A phenylalanine on one of the target's helices sits at the middle of this site, with aliphatic side chains beside it and a run of acidic residues toward one end. The target is a HypC/HybG/HupF family hydrogenase formation chaperone from a Chloroflexota bacterium.

Target sequence: MCRAEPREVLQLDDGRAQVLYDGEPRWVAANGMPALVPGDYVVVYAGEAIELMDRDEAEDILRFNAQLEQMLEEAST

Starting minibinder, 79 residues: PRRKLSRAEALALVDQILDAITERVRRVYRRFARRRGRGGRSRRSVRRTLLLLFRQAKRALRKLADMFPDHRDVIDAFA

Folding the sequences together gives this model.
């Protein structure tokens, strides 16, 4: 939906992952992903980490999002 | 307060966003082609990535239209 961004895993706690969500830490369920480590990128759906995303793919998406934000910021000046 | 944009300036901003998504789509295809020979990622993963990129471009165009409502009709034509 409006969640078109990979979420970086910040830390893990027994079946939950803390992810960076629009610049804010948020806990999501991660019971199906016991091998997650900090620095991984995940797709989040309905409050749950459901899929590991390839780092190169995640970085591409994040760089594109940053490029778009910069363009909009420059247009507002 | 924001300066007023001419219609030509508004279209130039739309064009910049469209160019950015075009380049990102090209990168996805190059990575996919490169990785197919090395155990590449699935077609489902590529589709997901493209959908995310297009969704972000659409959001950017919508934000731009909200920032410059005098040009909303022109900007929305590309969203």
């Amino acid at each position: 939906m409006c969640r078109a961004e990979p979420r970086e895993v910040l830390q893990l706690d027994d079946g939950r992952a803390q992810v960076l969500y629009d610049g804010e830490p948020r806990w999501v369920a991660a019971n199906g992903m016991p091998a997650l480590v900090p620095g991984d990128y995940v797709v989040v759906y309905a409050g749950e980490a459901i899929e590991l995303m390839d780092r190169d793919e995640a970085e591409d998406i994040l760089r594109f999002n940053a490029q778009l934000e910069q363009m909009l910021e420059e247009a507002s000046t | 307060p924001r300066r007023k944009l001419s219609r030509a300036e508004a279209l130039a901003l739309v064009d910049q966003i469209l160019d950015a998504i075009t380049e990102r789509v090209r990168r996805v295809y190059r990575r996919f082609a490169r990785r197919r020979g090395r155990g590449g990622r699935s077609r489902r993963s590529v589709r997901r990535t493209l959908l995310l990129l297009f969704r972000q471009a659409k959001r950017a165009l919508r934000k731009l239209a909200d920032m410059f409502p005098d040009h909303r009709d022109v900007i929305d034509a590309f969203a």

The binder lays two helices against that phenylalanine, Phe64, and points arginines at the target's acids. What each change does is inferred from computer predictions of the complex, so structures and outcomes alike are computed rather than measured. Each trial starts from the best design so far, the parent. Changed residues are always the binder's, and their contact partners the target's.

Trial 1 changes leucine 52 to methionine and arginine 55 to histidine, both on the second helix. The leucine rests on the target's Ala4 and Ile61, while the arginine only grazes Arg3 and Ala4. Predicted affinity goes up, and the variant becomes the parent. Met52 keeps the leucine's partners and adds Val43 and Met53, and His55 settles against Ala4. The longer, flexible methionine may fill this hydrophobic patch better, though either change could be responsible.

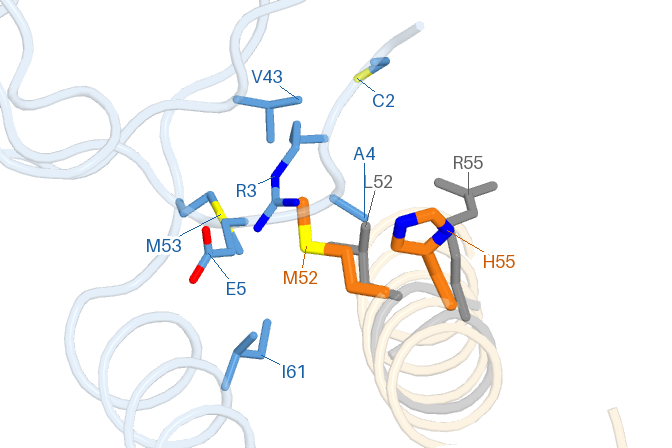
Leucine 52 to methionine and arginine 55 to histidine, with old side chains gray, new ones orange, and target residues including Ala4, Val43, Met53 and Ile61 blue. Only one of the repeated predictions is pictured each time, with dashes for its possible hydrogen bonds; only those that persist from model to model count as bonds in the text.

Trial 2 changes arginine 2 to leucine in the opening loop and leucine 13 to methionine on the first helix. The arginine hydrogen-bonds to the backbone of the target's Thr77, and the leucine touches Ala75. The computed consequence for complex formation is negligible, so the parent stays. Leu2 meets Ser76 and Met13 keeps Ala75, which looks like an even exchange of peripheral contacts.

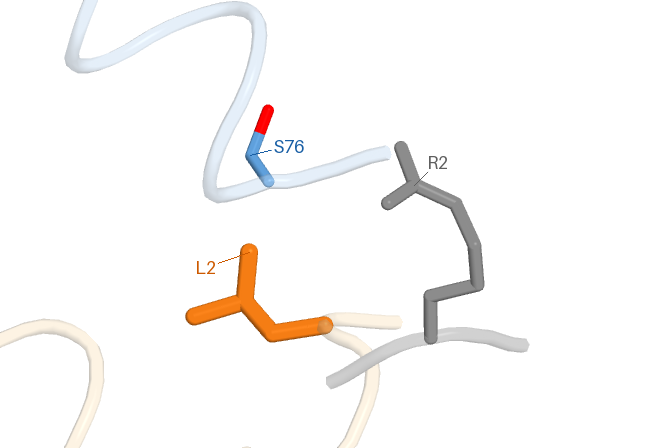
Arginine 2 to leucine beside the target's Ser76, with the old binder laid onto the new pose.

Trial 3 changes arginine 3 to phenylalanine, isoleucine 17 to methionine and alanine 20 to histidine. The loop arginine has no lasting partner; on the first helix, the isoleucine touches the target's Leu68 and the alanine skims Phe64, Gln67 and Met71. The changes seem to diminish predicted affinity sharply. No reliable complex emerges, so crowding by the bulkier histidine is only a guess.

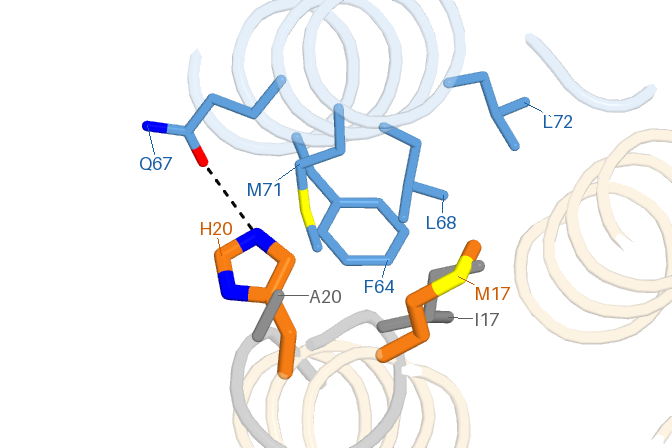
Isoleucine 17 to methionine and alanine 20 to histidine, with the target's Phe64, Gln67, Leu68 and Met71.

Trial 4 changes glutamine 16 to histidine and alanine 60 to asparagine, one on each helix. The glutamine brushes the target's Met71, and the alanine lies against Leu68. The predicted binding outlook is strongly negative. There is no dependable placement to inspect, but a larger, polar side chain plausibly fits poorly where a methyl group meets leucine.

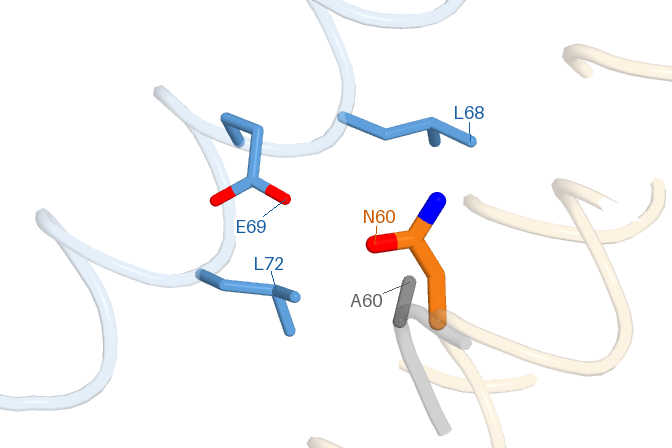
Alanine 60 to asparagine, with the target's Leu68, Glu69 and Leu72.

Trial 5 changes glutamine 16 to methionine, alanine 20 to threonine and arginine 48 to leucine. The first two make glancing contacts around the target's Met71, while the arginine, on the second helix, touches Met53 and forms salt bridges with Glu51 and Glu57. According to the prediction, the binder gets worse at holding the target. Met16 now rests on Met71 and Thr20 on Phe64 and Gln67. Leu48 still touches Glu51 and Met53 but has no charge, and the lost salt bridges probably outweigh the added packing.

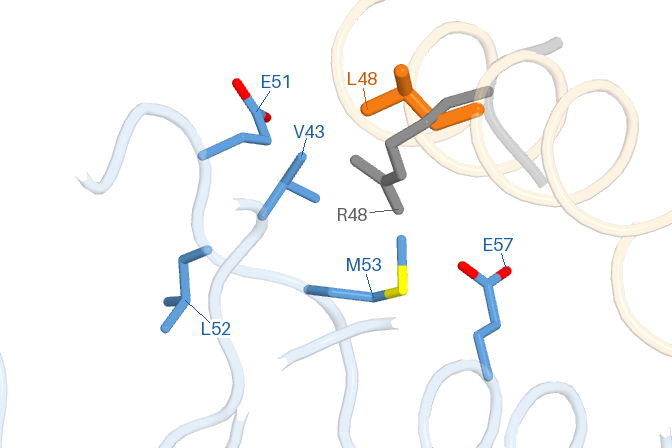
Arginine 48 to leucine, with the target's Glu51, Met53 and Glu57.

Trial 6 changes leucine 53 to histidine and glutamine 56 to asparagine, midway along the second helix. The leucine contacts the target's Ile61 and Phe64; the glutamine touches Phe64 and Asn65 and hydrogen-bonds to the Ala4 backbone. Predicted affinity rises substantially, and this becomes the parent. His53 retains the leucine's partners, while Asn56 keeps the backbone bond and adds a hydrogen bond to Asn65. Elsewhere the binder's Arg24 gains a hydrogen bond to Gln67, and its Arg27 a salt bridge to Asp60. The shorter amide may fit more neatly between the target's N-terminal loop and helix, although its contribution cannot be separated from the histidine's.

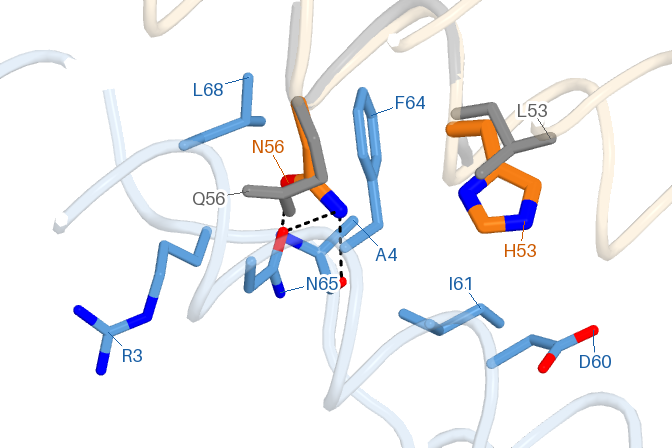
Glutamine 56 to asparagine and leucine 53 to histidine, with the target's Ala4, Ile61, Phe64 and Asn65.

Trial 7 changes methionine 52 to proline, arginine 59 to leucine and alanine 60 to glutamate. The methionine occupies the hydrophobic patch, the arginine lies along the target's Met1 to Arg3 with a backbone hydrogen bond, and the alanine meets Leu68. For complex formation, the computed result is a large loss. Pro52 touches Tyr45 and Ile50 instead, Leu59 scarcely reaches the N-terminus, Glu60 stays on Leu68, and the binder's Arg35 loses its bridges to Asp54 and Asp56. Proline, lacking a backbone NH, may distort the helix and shift the interface.

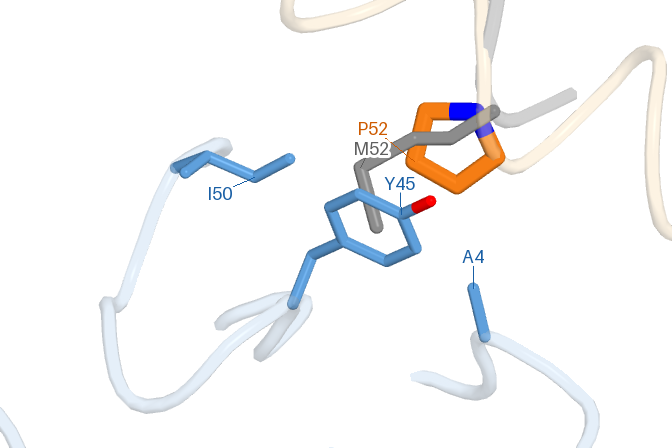
Methionine 52 to proline near the target's Ala4, Tyr45 and Ile50, with the old binder laid onto the new pose.

Trial 8 changes arginine 24 to histidine and methionine 52 to glutamine. The arginine, on the first helix, leans on the target's Phe64 and hydrogen-bonds to Gln67; the methionine touches Ala4, Glu5, Met53 and Ile61. The pair appears to weaken modelled affinity. His24 preserves the arginine's contacts, but Gln52 keeps only Ile61, and the binder's His55 lets go of Cys2 and Ala4. A polar amide in the hydrophobic patch is the likelier cause.

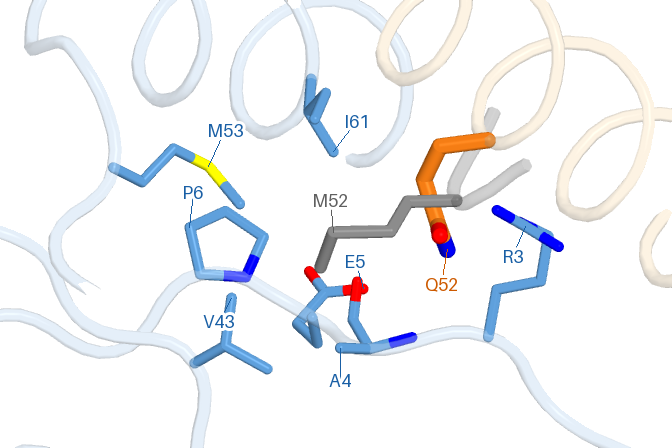
Methionine 52 to glutamine, with the target's Ala4, Val43, Met53 and Ile61.

Trial 9 changes leucine 13 to aspartate and arginine 41 to glutamine. The leucine touches the target's Ala75, and the arginine, in the loop between the helices, has no regular partner. The outlook for binding is predicted to be neutral, and the parent stays. Asp13 nearly leaves Ala75, while Gln41 hydrogen-bonds to Glu57. Either both effects are small or they cancel.

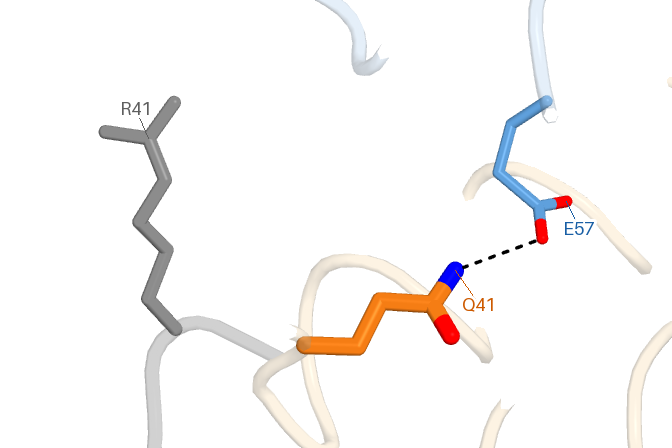
Arginine 41 to glutamine near the target's Glu57, with the old binder laid onto the new pose.

Trial 10 changes arginine 2 to glutamate and lysine 63 to tyrosine. The arginine grazes the target's Thr77, and the lysine, late in the second helix, lies on Leu72. By the prediction, the binder holds the target no better or worse, and neither change is kept. Glu2 finds no steady partner and Tyr63 stays on Leu72, suggesting that a ring can stand in for lysine's aliphatic stem.

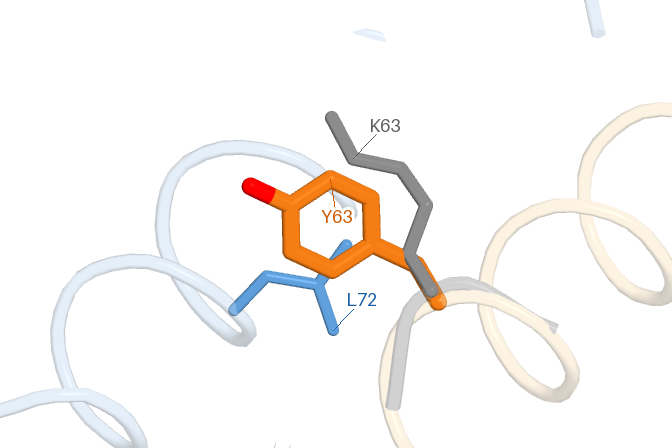
Lysine 63 to tyrosine beside the target's Leu72.

Trial 11 changes arginine 24 to glutamate, arginine 48 to isoleucine and asparagine 56 to proline. All make polar contacts: the first to the target's Gln67, the second to Glu51, the third to Ala4 and Asn65. Predicted affinity falls steeply. Those bonds vanish, leaving Glu24 against Phe64, Ile48 against Val43, and Pro56 against Phe64 and Asn65. Lost polar anchors and a proline within the helix probably both contribute.

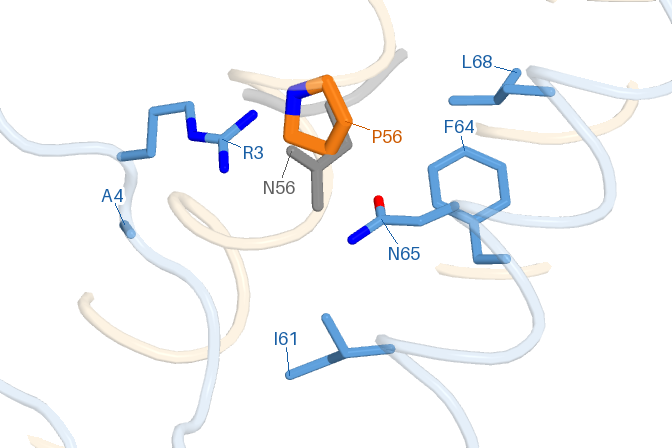
Asparagine 56 to proline, with the target's Ala4, Phe64 and Asn65.

Trial 12 changes alanine 20 to threonine, arginine 24 to tyrosine and alanine 57 to lysine. All three touch the target's Phe64, and the arginine also hydrogen-bonds to Gln67. The modelled consequence for complex formation is a gain, making this the parent. Tyr24 keeps that bond while spreading across Asp60, Arg63, Phe64 and Gln67. Thr20 adds Met71, and Lys57 only skims Phe64 and Leu68. Broader packing by the first helix is a reasonable explanation, though no single change is isolated.

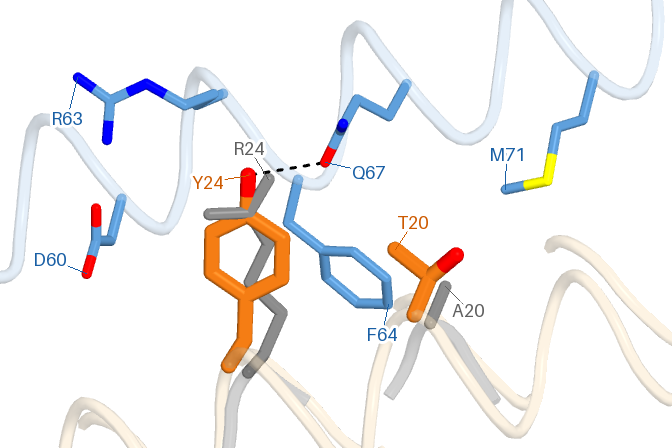
Arginine 24 to tyrosine and alanine 20 to threonine, with the target's Asp60, Arg63, Phe64, Gln67 and Met71.

Trial 13 changes arginine 48 to leucine and lysine 63 to arginine. The arginine bridges to the target's Glu51 and lies on Val43 and Met53; the lysine bridges to Glu69 and lies on Leu72. The changes seem to reduce predicted affinity. Arg63 reproduces the lysine's contacts, whereas Leu48 touches Val43 and Glu51 without a salt bridge. As in trial 5, the missing charge at 48 is the natural suspect.

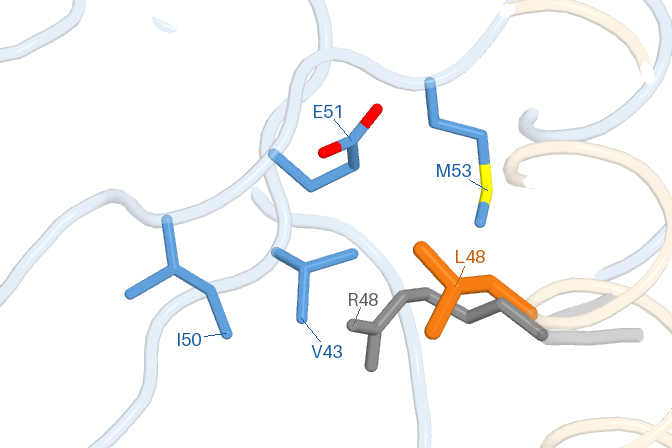
Arginine 48 to leucine, with the target's Val43, Glu51 and Met53.

Trial 14 changes arginine 41 to glutamine and phenylalanine 68 to tryptophan, both in loops. The arginine brushes the target's Asp54, and the phenylalanine rests on Ala75. The expected effect on binding is neutral, so the parent stays. Gln41 hydrogen-bonds to Glu57 and Trp68 extends to Ser76, but the binder's Met67 loses Ala75. Extra contacts at these edges apparently buy little.

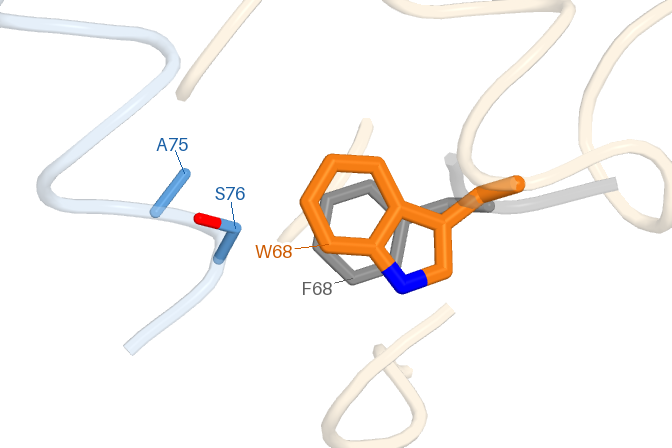
Phenylalanine 68 to tryptophan, with the target's Ala75 and Ser76.

Trial 15 changes arginine 41 to glutamine and valine 46 to serine. The arginine just reaches the target's Asp54, and the valine, early in the second helix, has no persistent target contact. The prediction makes the binder far worse at holding the target. No trustworthy complex is available to explain this. Because Gln41 appears in two neutral trials, suspicion falls on the serine, which may weaken the binder's own fold.

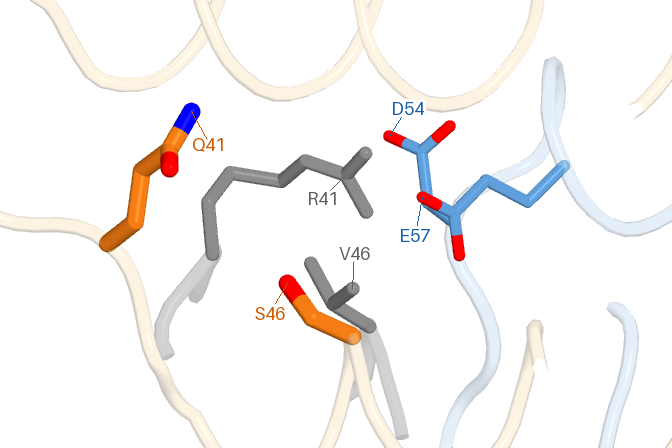
Arginine 41 to glutamine and valine 46 to serine, with the target's Asp54 and Glu57 and the variant laid onto the parent's pose.

Trial 16 changes glutamine 16 to arginine and threonine 49 to alanine. The glutamine lies on the target's Met71; the threonine, on the second helix, hydrogen-bonds to Glu57 and touches Ile61. Predicted affinity drops sharply, and the binder cannot be placed with confidence. Losing the threonine's hydroxyl could matter, but so could adding a charge beside Met71.

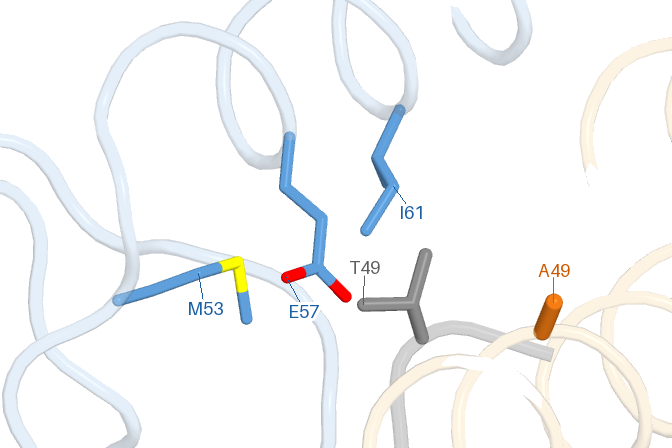
Threonine 49 to alanine, with the target's Met53, Glu57 and Ile61.

Trial 17 changes glutamine 16 to arginine, phenylalanine 54 to arginine and phenylalanine 68 to tryptophan. The first touches the target's Met71, the second has no stable target partner, and the third touches Ala75. The set appears to diminish computed affinity greatly. Arg16 and Trp68 keep those partners and Arg54 finds none, so their contacts do not explain the result. The binder's Tyr24, Arg27 and Thr49 each lose some packing, perhaps because a charge at 54 unsettles the fold, though Arg16 also remains suspect.

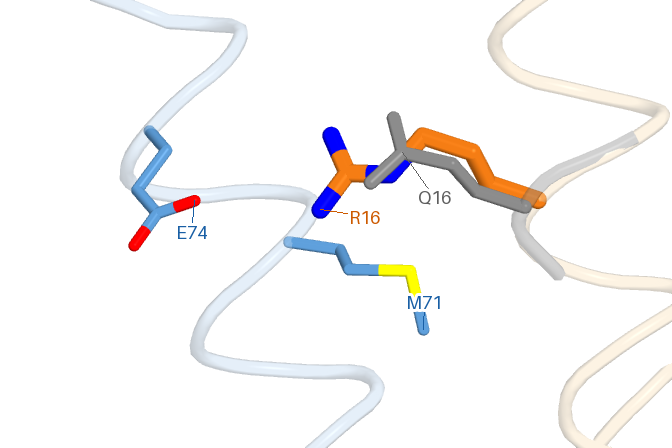
Glutamine 16 to arginine, with the target's Met71 and Glu74.

Trial 18 changes tyrosine 24 to phenylalanine and arginine 48 to tyrosine. The tyrosine covers the surface around the target's Phe64 and hydrogen-bonds to Gln67, while the arginine pairs with Glu51. The modelled binding outlook is strongly negative. No reliable arrangement emerges, but removing both a hydroxyl and a charge plausibly costs each helix a polar anchor.

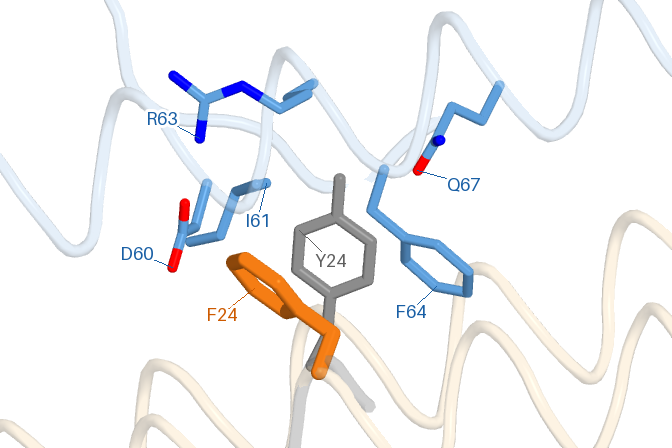
Tyrosine 24 to phenylalanine near the target's Asp60, Arg63, Phe64 and Gln67, with the variant laid onto the parent's pose.

The best design overall is the one from trial 12, which has a confidently modelled interface and is predicted to bind far better than the start. It carries Met52 and His55 from trial 1, His53 and Asn56 from trial 6, and Thr20, Tyr24 and Lys57 from trial 12.

Final sequence: PRRKLSRAEALALVDQILDTITEYVRRVYRRFARRRGRGGRSRRSVRRTLLMHFHNKKRALRKLADMFPDHRDVIDAFA

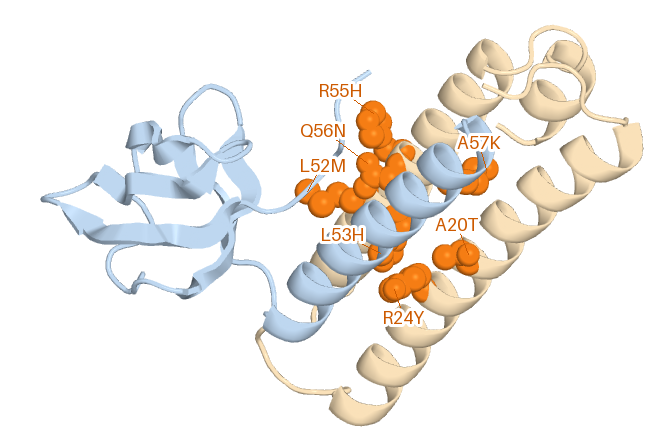
The final complex, with the target pale blue, the binder pale orange, and side chains that differ from the start as orange spheres.

The predictions favor a binder that surrounds the target's Phe64 and also holds its N-terminal loop. On the binder's first helix, that means threonine at 20 together with a tyrosine at 24 that can both pack and hydrogen-bond. On the second, it means a flexible hydrophobe at 52, histidines at 53 and 55, and a short amide at 56 linking the target's Ala4 and Asn65. These preferences come from changes made in groups. The target's acids are best met by keeping the binder's Arg48, the hydroxyl of its Thr49, and its arginines at 27, 31 and 35.

Binder positions 2, 13, 41, 63 and 68 look tolerant. The predictions disfavor variants with proline in the second helix, a neutral residue at 48, a polar amide at 52, a larger polar residue at 60 or arginine at 16. They also argue for leaving the binder's Val46 and Phe54 hydrophobic, even though neither steadily touches the target.